# Side-chain changes in a nanobody against L-dopachrome isomerase

The surface covered by the binder on L-dopachrome isomerase from Peronosporaceae consisted mostly of loops, including the amino terminus and a stretch near the carboxyl terminus. The binder was a 118-residue nanobody (VHH), numbered here sequentially and not by an antibody scheme.

Target sequence: MPYASVTSNVARCSVDYSAASTAIAETLEESLGFPAQFMMVELNLDVPMILGLNDEPTAYAQVRCIGRIDAERNPKTIAALTKTISEHLKVPAERVYVVLESVKVGNWGANGTTVIPPTN

Starting binder sequence: EVQLVESGGGLVQPGGSLRLSCAASGYSVSNLVVGWYRQAPGKGREFVAAIDFVDSTQYADSVKGRFTISRDNSKNTVYLQMNSLRAEDTAVYYCAAVELFRKEWTYWGQGTQVTVSS

Here is the predicted structure of the unmutated complex.
């Protein structure tokens, strides 16, 4: 179950929110190998942010996923997500930060339960 | 509708190996939690192993190190490799499956007999 939070100081009116959110979900579907129907994308625009002591366009992406985050996959995931964010939010790639966090399967809940039902 | 068909059971000597298959239809195993339960005569149904959609695995203590669960998405099939079989492994083995984040196992196969005997 992937979750992506993308936060940026770019103006909401300058971004096609639906297209950007969809593109992020589709990028992560391809990169992480999960169907987009399980993808939660949060896009937060108009957020006061600086990088390098200035407020030029910047973005921070935080991705949590049950697995599929490792040294072999991560370079491709980071590159693809950076490209998608840069294109849709019009943020220079050098001003996009991406953090990927693996979540243990037992620590992710939905529908009031864990992924694997009780085995007793 | 998800349907599960087990195969690969049979008679084997102690210390032998068997591989059980659980072929799924009506849904991709890449989007399910799939597990194995077993039931010996006169006993309740016992958890054996499970694999989730990210290949995270769980095993009963009694089978750790001897049994391995795996998934082949191209064949829509889950396997249970059973090595170093013992008499106490004799049971009917049931494949079970559930969609993600459900509280109970929803789909069950018919069972396949495994007998470990000299």
């Amino acid at each position: 179950m992937p979750y992506a939070s993308v936060t940026s100081n770019v103006a909401r009116c300058s971004v096609d929110y639906s297209a950007a959110s969809t593109a992020i979900a589709e990028t992560l579907e391809e990169s992480l190998g999960f169907p987009a129907q399980f993808m939660m994308v949060e896009l937060n625009l108009d957020v006061p942010m600086i990088l390098g002591l200035n407020d030029e366009p910047t973005a921070y992406a935080q991705v949590r996923c049950i697995g599929r985050i490792d040294a072999e996959r991560n370079p491709k995931t980071i590159a693809a997500l950076t490209k998608t964010i840069s294109e849709h939010l019009k943020v220079p790639a050098e001003r996009v930060y991406v953090v990927l966090e693996s979540v243990k399967v037992g620590n992710w809940g939905a529908n009031g339960t864990t992924v694997i039902p009780p085995t007793n | 509708e998800v349907q599960l068909v087990e195969s690969g059971g049979g008679l084997v000597q102690p210390g032998g190996s068997l591989r059980l298959s659980c072929a799924a239809s009506g849904y991709s195993v890449s989007n399910l939690v799939v597990g194995w339960y077993r039931q010996a005569p006169g006993k309740g149904r016992e958890f054996v192993a499970a694999i989730d959609f990210v290949d995270s695995t769980q095993y009963a203590d009694s089978v750790k190190g001897r049994f391995t669960i795996s998934r082949d998405n191209s064949k829509n099939t889950v396997y249970l490799q059973m090595n170093s079989l013992r008499a106490e492994d004799t049971a009917v083995y049931y494949c079970a499956a559930v969609e993600l984040f459900r509280k109970e196992w929803t789909y069950w196969g018919q069972g396949t007999q495994v007998t470990v005997s000299s």

All structures and effects on binding came from prediction, and are presumably reasonable estimates, but none was measured. Each mutant was made from, and compared with, the best design up to that point, called the baseline. Every change was in the binder.

## Arg102Leu

Arg102, in CDR3, had no assignable contacts, because the starting design had no reliable position on the target. What followed from Arg102Leu was a predicted impairment of binding. The mutant could not be placed either, so no contact explained the difference.

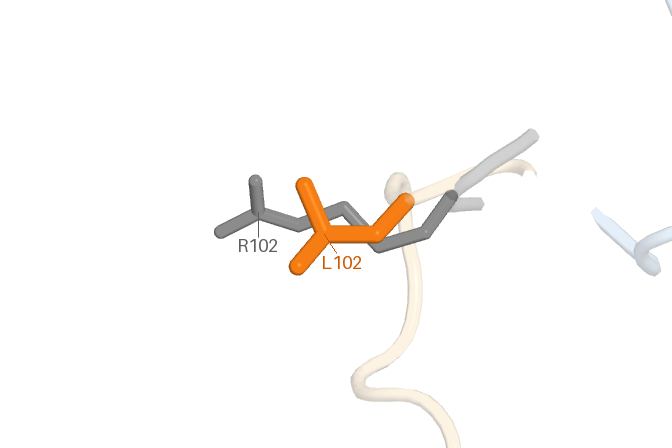
Arg102Leu, with the old binder laid onto the new pose, the old side chain gray and the new one orange; target residues, blue in close-ups, were too distant to be drawn. Each close-up shows one of several predicted models, with close polar atoms joined by dashes; only those that persist from model to model count as bonds in the text.

## Leu100Pro

Leu100, also in CDR3, likewise had no known partners. With Leu100Pro applied, predicted binding was enhanced, and the mutant became the baseline. A defined pose emerged, with Pro100 against target Met1. Proline restricts the backbone and may have held the loop in a shape that suited the target.

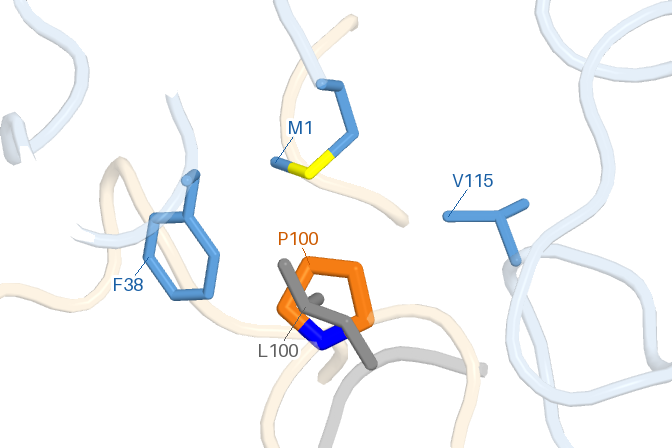
Leu100Pro with target Met1, Phe38 and Val115.

## Phe53Ile/Pro100Trp

Phe53, in CDR2, lay against target Met1, Phe34, Ile66 and Val115, and Pro100 against Met1. Incorporating Phe53Ile/Pro100Trp greatly reduced predicted affinity. No reliable pose remained. Both replacements were hydrophobic, so shape or backbone restraint probably mattered, although the two effects could not be separated.

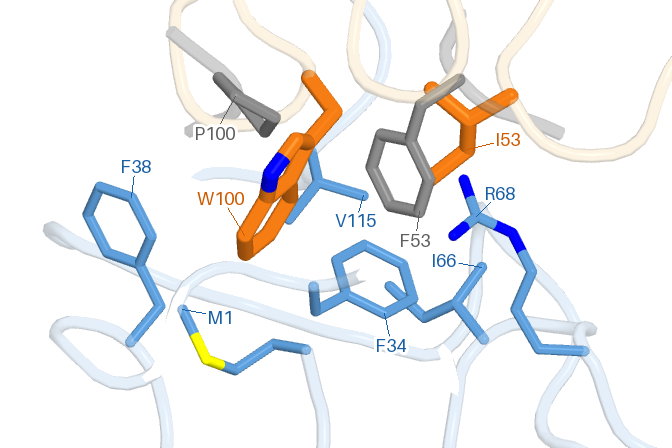
Phe53Ile/Pro100Trp with target Met1, Phe34, Ile66 and Val115.

## Ser30Asp/Phe53Met/Phe101Met

Ser30, in CDR1, grazed target Arg68, and Phe53 covered the hydrophobic patch around target Phe34. Phe101, in CDR3, nestled among target Met1, Ile66, Trp108, Gly109, Ala110, Thr113, Thr114 and Val115, with backbone hydrogen bonds to Asn111 and Val115. If Ser30Asp/Phe53Met/Phe101Met was made, the binder was expected to bind far worse. The pose became uncertain, perhaps because flexible chains replaced two rigid rings.

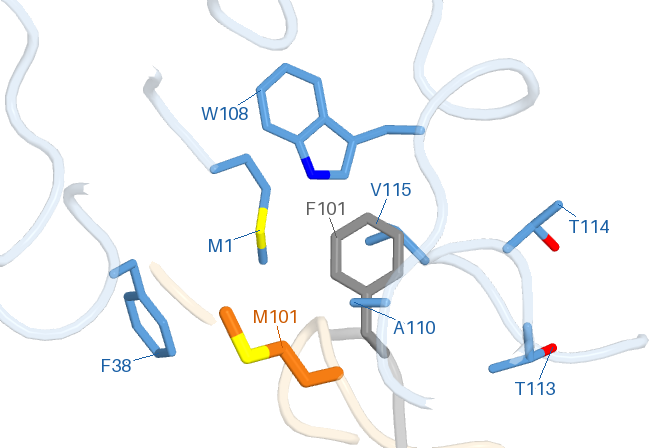
Phe101Met with target Met1, Trp108, Ala110 and Val115.

## Phe53Tyr/Gln58Leu/Pro100Ser

Phe53 and Pro100 both touched target Met1, while Gln58, in CDR2, only brushed target Ile116 and Thr119. When Phe53Tyr/Gln58Leu/Pro100Ser was put into the binder, predicted affinity fell. The mutant had no dependable placement. New hydroxyl groups beside a nonpolar surface, or the loss of proline, might have contributed.

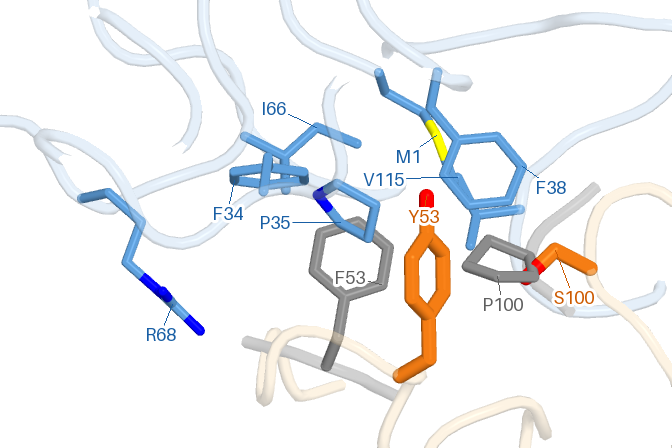
Phe53Tyr and Pro100Ser with target Met1, Phe34 and Ile66.

## Val54Leu

Val54, in CDR2, contacted target Ile66 and Val105. Predicted binding after Val54Leu was, tentatively, unchanged, and the baseline stood. Leu54 kept Ile66 but lost Val105, so the longer side chain apparently offered no advantage in this setting.

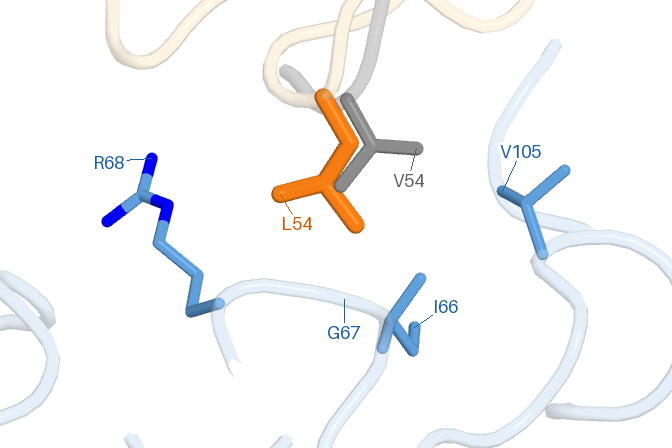
Val54Leu with target Ile66, Gly67, Arg68 and Val105.

## Val33Thr

Val33, in CDR1, rested on target Val115 and Ile116. The binder was changed by Val33Thr, and the computed result was impaired binding. A reliable pose was lost. Threonine nearly matches valine in shape, which suggested that the cost lay in pressing a hydroxyl against nonpolar side chains.

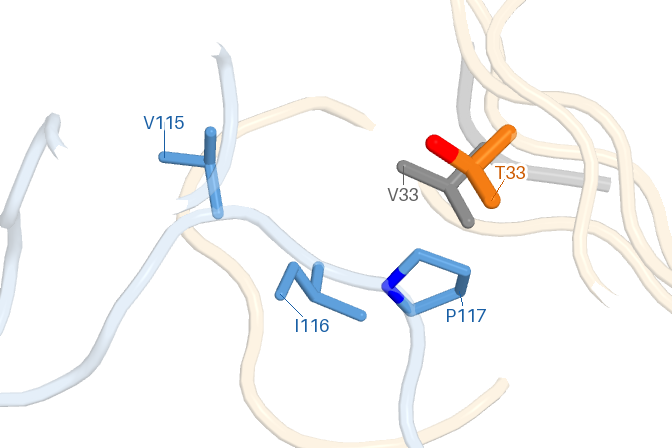
Val33Thr with target Val115, Ile116 and Pro117.

## Ser30Lys

Ser30 made only marginal contact with target Arg68. With Ser30Lys applied, modelled binding was about maintained, and the baseline was kept. Lys30 also just reached Arg68. This peripheral position probably left room for the like charges to avoid each other.

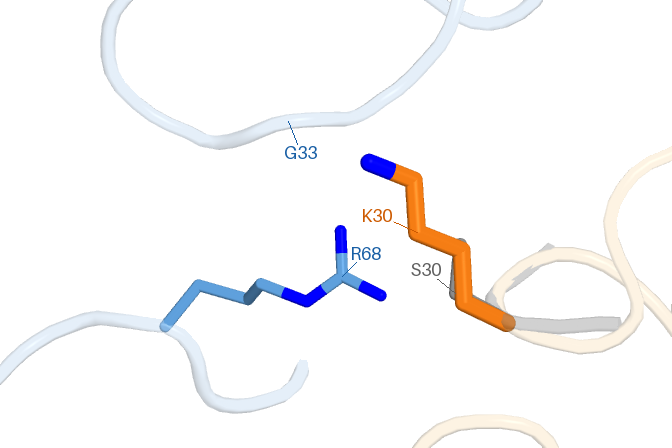
Ser30Lys with target Gly33 and Arg68.

## Asp52Asn/Phe53Arg

Asp52, in CDR2, lay on target Val115 and Ile116, and Phe53 on the adjoining hydrophobic patch. Incorporating Asp52Asn/Phe53Arg sharply reduced predicted affinity. The binder could no longer be placed with confidence. An arginine charge among nonpolar residues was a plausible cause, though it was not tested alone.

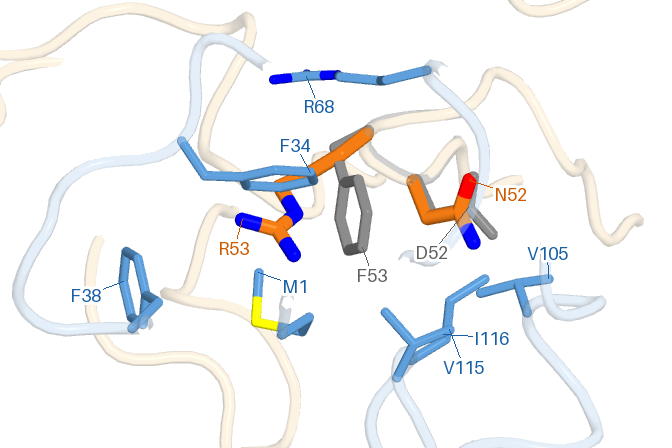
Asp52Asn/Phe53Arg laid onto the earlier pose, with target Met1, Phe34, Val115 and Ile116.

## Glu99Gly/Phe101Asp/Glu104Asp

In CDR3, Glu99 had no steady partner, Phe101 filled the pocket around target Trp108 and Val115, and Glu104 grazed target Pro117. If Glu99Gly/Phe101Asp/Glu104Asp was made, the binder was predicted to bind much worse. No clear pose survived. Aspartate was probably too small and polar for the pocket, and glycine may have loosened the loop.

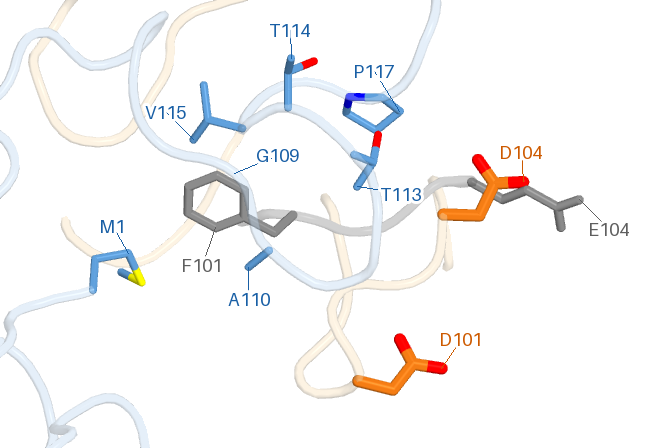
Phe101Asp and Glu104Asp laid onto the earlier pose, with target Met1, Ala110, Val115 and Pro117.

## Phe101Met

Phe101 sat between target Met1 and the loop from Trp108 to Val115. When Phe101Met alone was put into the binder, computed affinity fell steeply. The pose was again undefined. Hydrophobicity was therefore not enough, and the pocket appeared to need the flat, rigid ring. This change could by itself have accounted for the earlier triple mutant that contained it.

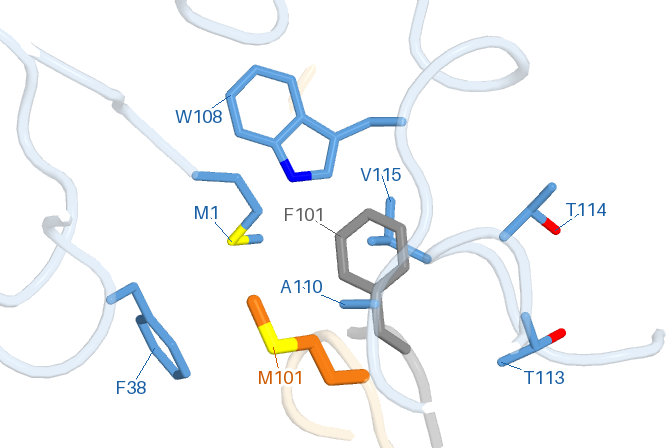
Phe101Met with target Met1, Trp108, Thr113 and Val115.

## Ser56Asn/Pro100Met/Phe101Glu

Ser56, in CDR2, brushed target Val105, Pro100 touched target Met1, and Phe101 occupied its pocket. Predicted binding after Ser56Asn/Pro100Met/Phe101Glu was, tentatively, much reduced. No trustworthy pose was found. Removing the proline and putting a charge in place of the ring were both possible causes.

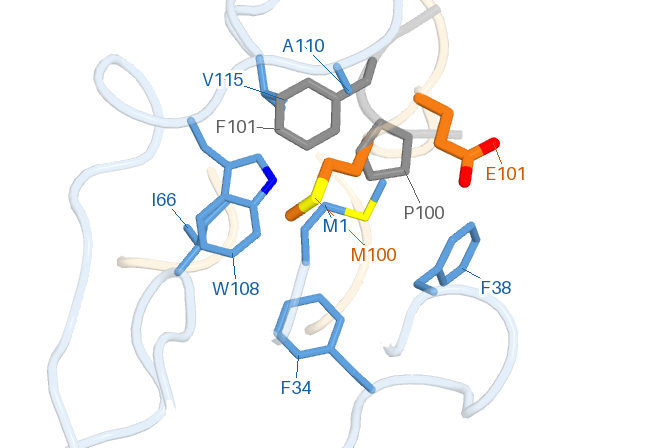
Pro100Met and Phe101Glu with target Met1, Phe34, Trp108 and Val115.

## Tyr27Gln/Asp52Ala

Tyr27, in CDR1, had no steady target contact, whereas Asp52 lay against target Val115 and Ile116. What followed from Tyr27Gln/Asp52Ala was a predicted enhancement of binding, and this mutant became the baseline. Gln27 remained free of the target, and Ala52 touched only Ile116. Removing a carboxylate from a nonpolar surface was the likelier explanation, although neither change was isolated. Nearby contacts also shifted: Phe53 now met target Met1 and Phe38, and Val54 met target Phe34.

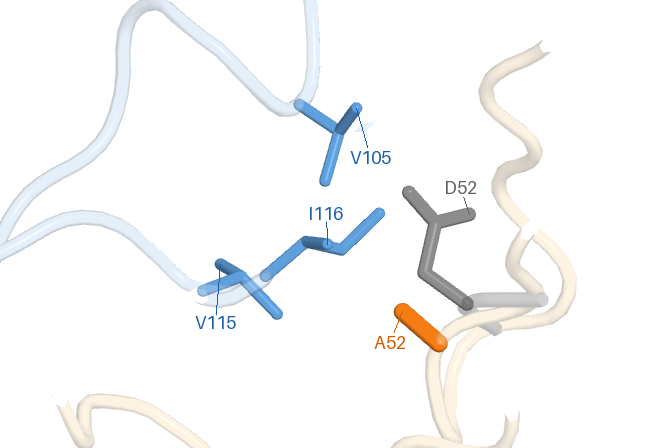
Asp52Ala with target Val105, Val115 and Ile116.

## Asp55Tyr/Phe101Thr/Trp105Phe

Asp55, in CDR2, formed a salt bridge with target Arg68, Phe101 held the pocket, and Trp105, in CDR3, lay on target Pro117. With Asp55Tyr/Phe101Thr/Trp105Phe applied, expected binding was greatly reduced. Tyr55 lost the salt bridge and only skimmed target Arg73, while Phe105 retained Pro117. Thr101 kept both backbone hydrogen bonds but packed only against target Ala110 and Val115. The emptier pocket and the missing charge pair probably both contributed.

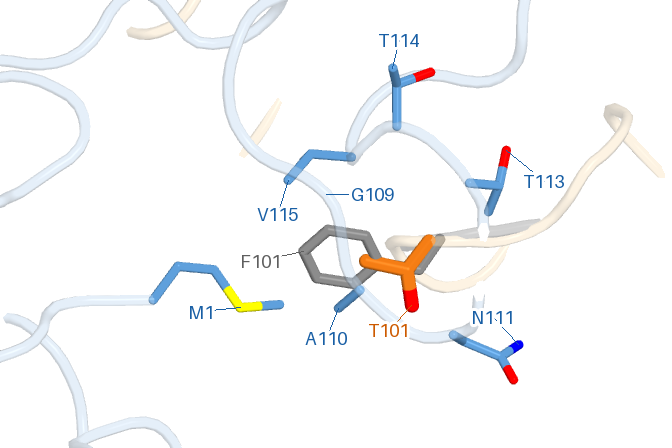
Phe101Thr with target Met1, Ala110, Asn111 and Val115.

## Phe53Pro/Val54Leu/Ser56Ala

Phe53 contacted target Met1 and Phe38, Val54 target Phe34, and Ser56 target Val105. Incorporating Phe53Pro/Val54Leu/Ser56Ala boosted predicted affinity, giving a new baseline. Pro53 lay on target Met1 and Phe34, Leu54 spanned Phe34, Ile66, Gly67 and Arg68, and Ala56 met Ile66 and Val105. Position 53 thus did not require an aromatic ring. Because Val54Leu had been neutral earlier, any benefit from it probably depended on its new neighbors, perhaps through a loop reshaped by proline.

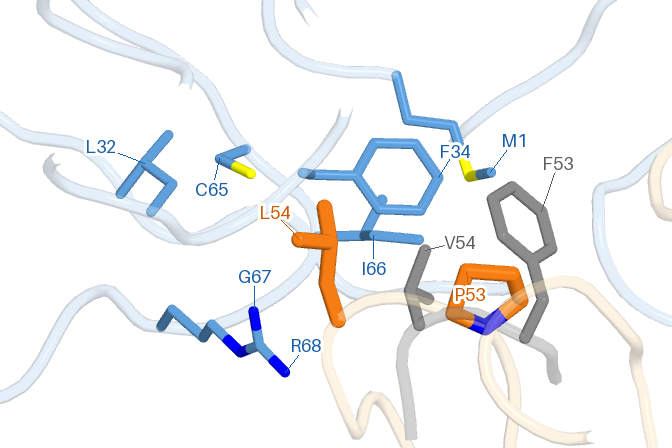
Phe53Pro and Val54Leu with target Met1, Phe34, Ile66, Gly67 and Arg68.

## Ala52Ile/Thr57Ile/Lys103Arg

Ala52 touched target Ile116, Thr57 in CDR2 grazed target Val105, and Lys103 in CDR3 lay along target Thr113. If Ala52Ile/Thr57Ile/Lys103Arg was made, the binder was modelled to bind worse. Yet Ile52 reached target Ile66, Val105, Val115 and Ile116, and Arg103 added a hydrogen bond to the backbone of target Gly112. Ile57 stayed marginal. The contacts did not readily explain the result, though Ala56 lost target Ile66, possibly through crowding.

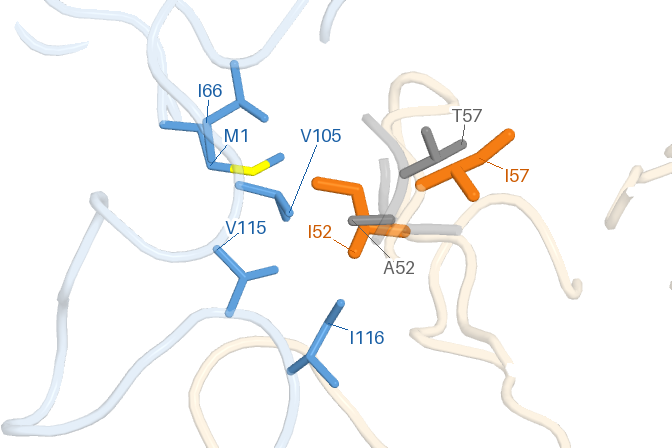
Ala52Ile and Thr57Ile with target Ile66, Val105, Val115 and Ile116.

## Ala56Met/Phe101Leu/Lys103Gln

Ala56 contacted target Ile66 and Val105, Phe101 its pocket, and Lys103 target Thr113. When Ala56Met/Phe101Leu/Lys103Gln was put into the binder, predicted affinity dropped heavily. Leu101 lost target Met1, Trp108, Gly109 and Thr114 and the hydrogen bond to Asn111, and Gln103 made only glancing contacts. Met56 gained target Phe34, but Leu54 no longer packed against Ile66 or Arg68, and binder Lys64 approached the like charge of target Lys104. Poorer filling of the pocket was a likely contributor.

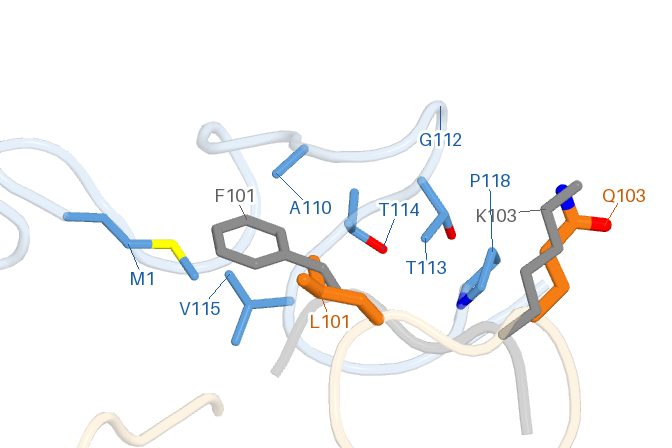
Phe101Leu and Lys103Gln with target Met1, Ala110, Thr113 and Val115.

## Phe101Ser/Trp105Val

Phe101 occupied the pocket, and Trp105 covered target Ile116 and Pro117. Predicted binding after Phe101Ser/Trp105Val was, tentatively, far weaker. The mutant lacked a credible pose, presumably because two small side chains could not replace the surfaces of the aromatic rings.

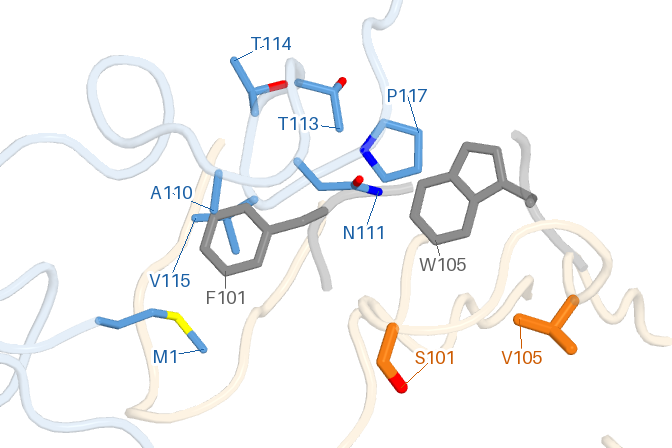
Phe101Ser/Trp105Val laid onto the earlier pose, with target Met1, Ala110, Val115 and Pro117.

## The final design and the preferences of the target

The best design carried Tyr27Gln/Asp52Ala/Phe53Pro/Val54Leu/Ser56Ala/Leu100Pro. It was predicted to bind far better than the starting design, with moderate confidence in the modelled interface.

Final binder sequence: EVQLVESGGGLVQPGGSLRLSCAASGQSVSNLVVGWYRQAPGKGREFVAAIAPLDATQYADSVKGRFTISRDNSKNTVYLQMNSLRAEDTAVYYCAAVEPFRKEWTYWGQGTQVTVSS

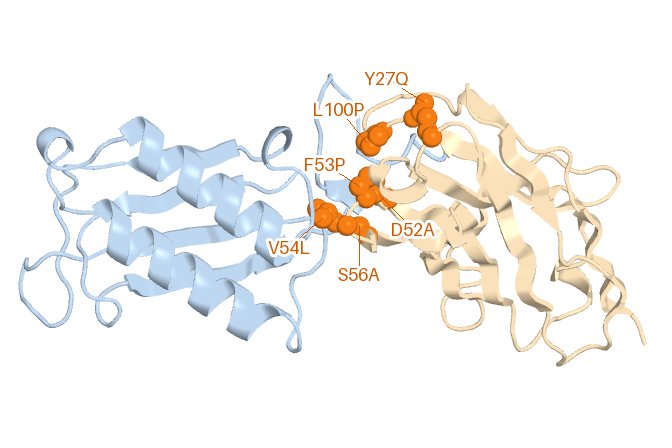
The whole final complex, with the target pale blue, the binder pale orange and the side chains that differ from the start as orange spheres.

The predictions favored, above all, phenylalanine at binder position 101, enclosed by target Met1 and the Trp108 to Val115 loop and hydrogen-bonded through its backbone. Every mutant that replaced it fared far worse. They also favored proline at 100, beside target Met1, and nonpolar Val33 on target Val115 and Ile116.

In CDR2, the favored arrangement was small alanines at 52 and 56, with Pro53 and Leu54 over target Met1, Phe34 and Ile66, although these residues were gained in groups. The Asp55 salt bridge to target Arg68 and the packing of Trp105 on target Ile116 and Pro117 seemed worth keeping, but neither was tested alone. Peripheral position 30 tolerated lysine.

The predictions argued against polar or charged groups on the hydrophobic patches, smaller or nonaromatic residues at 101, and bulk added in CDR2 merely to make more contacts.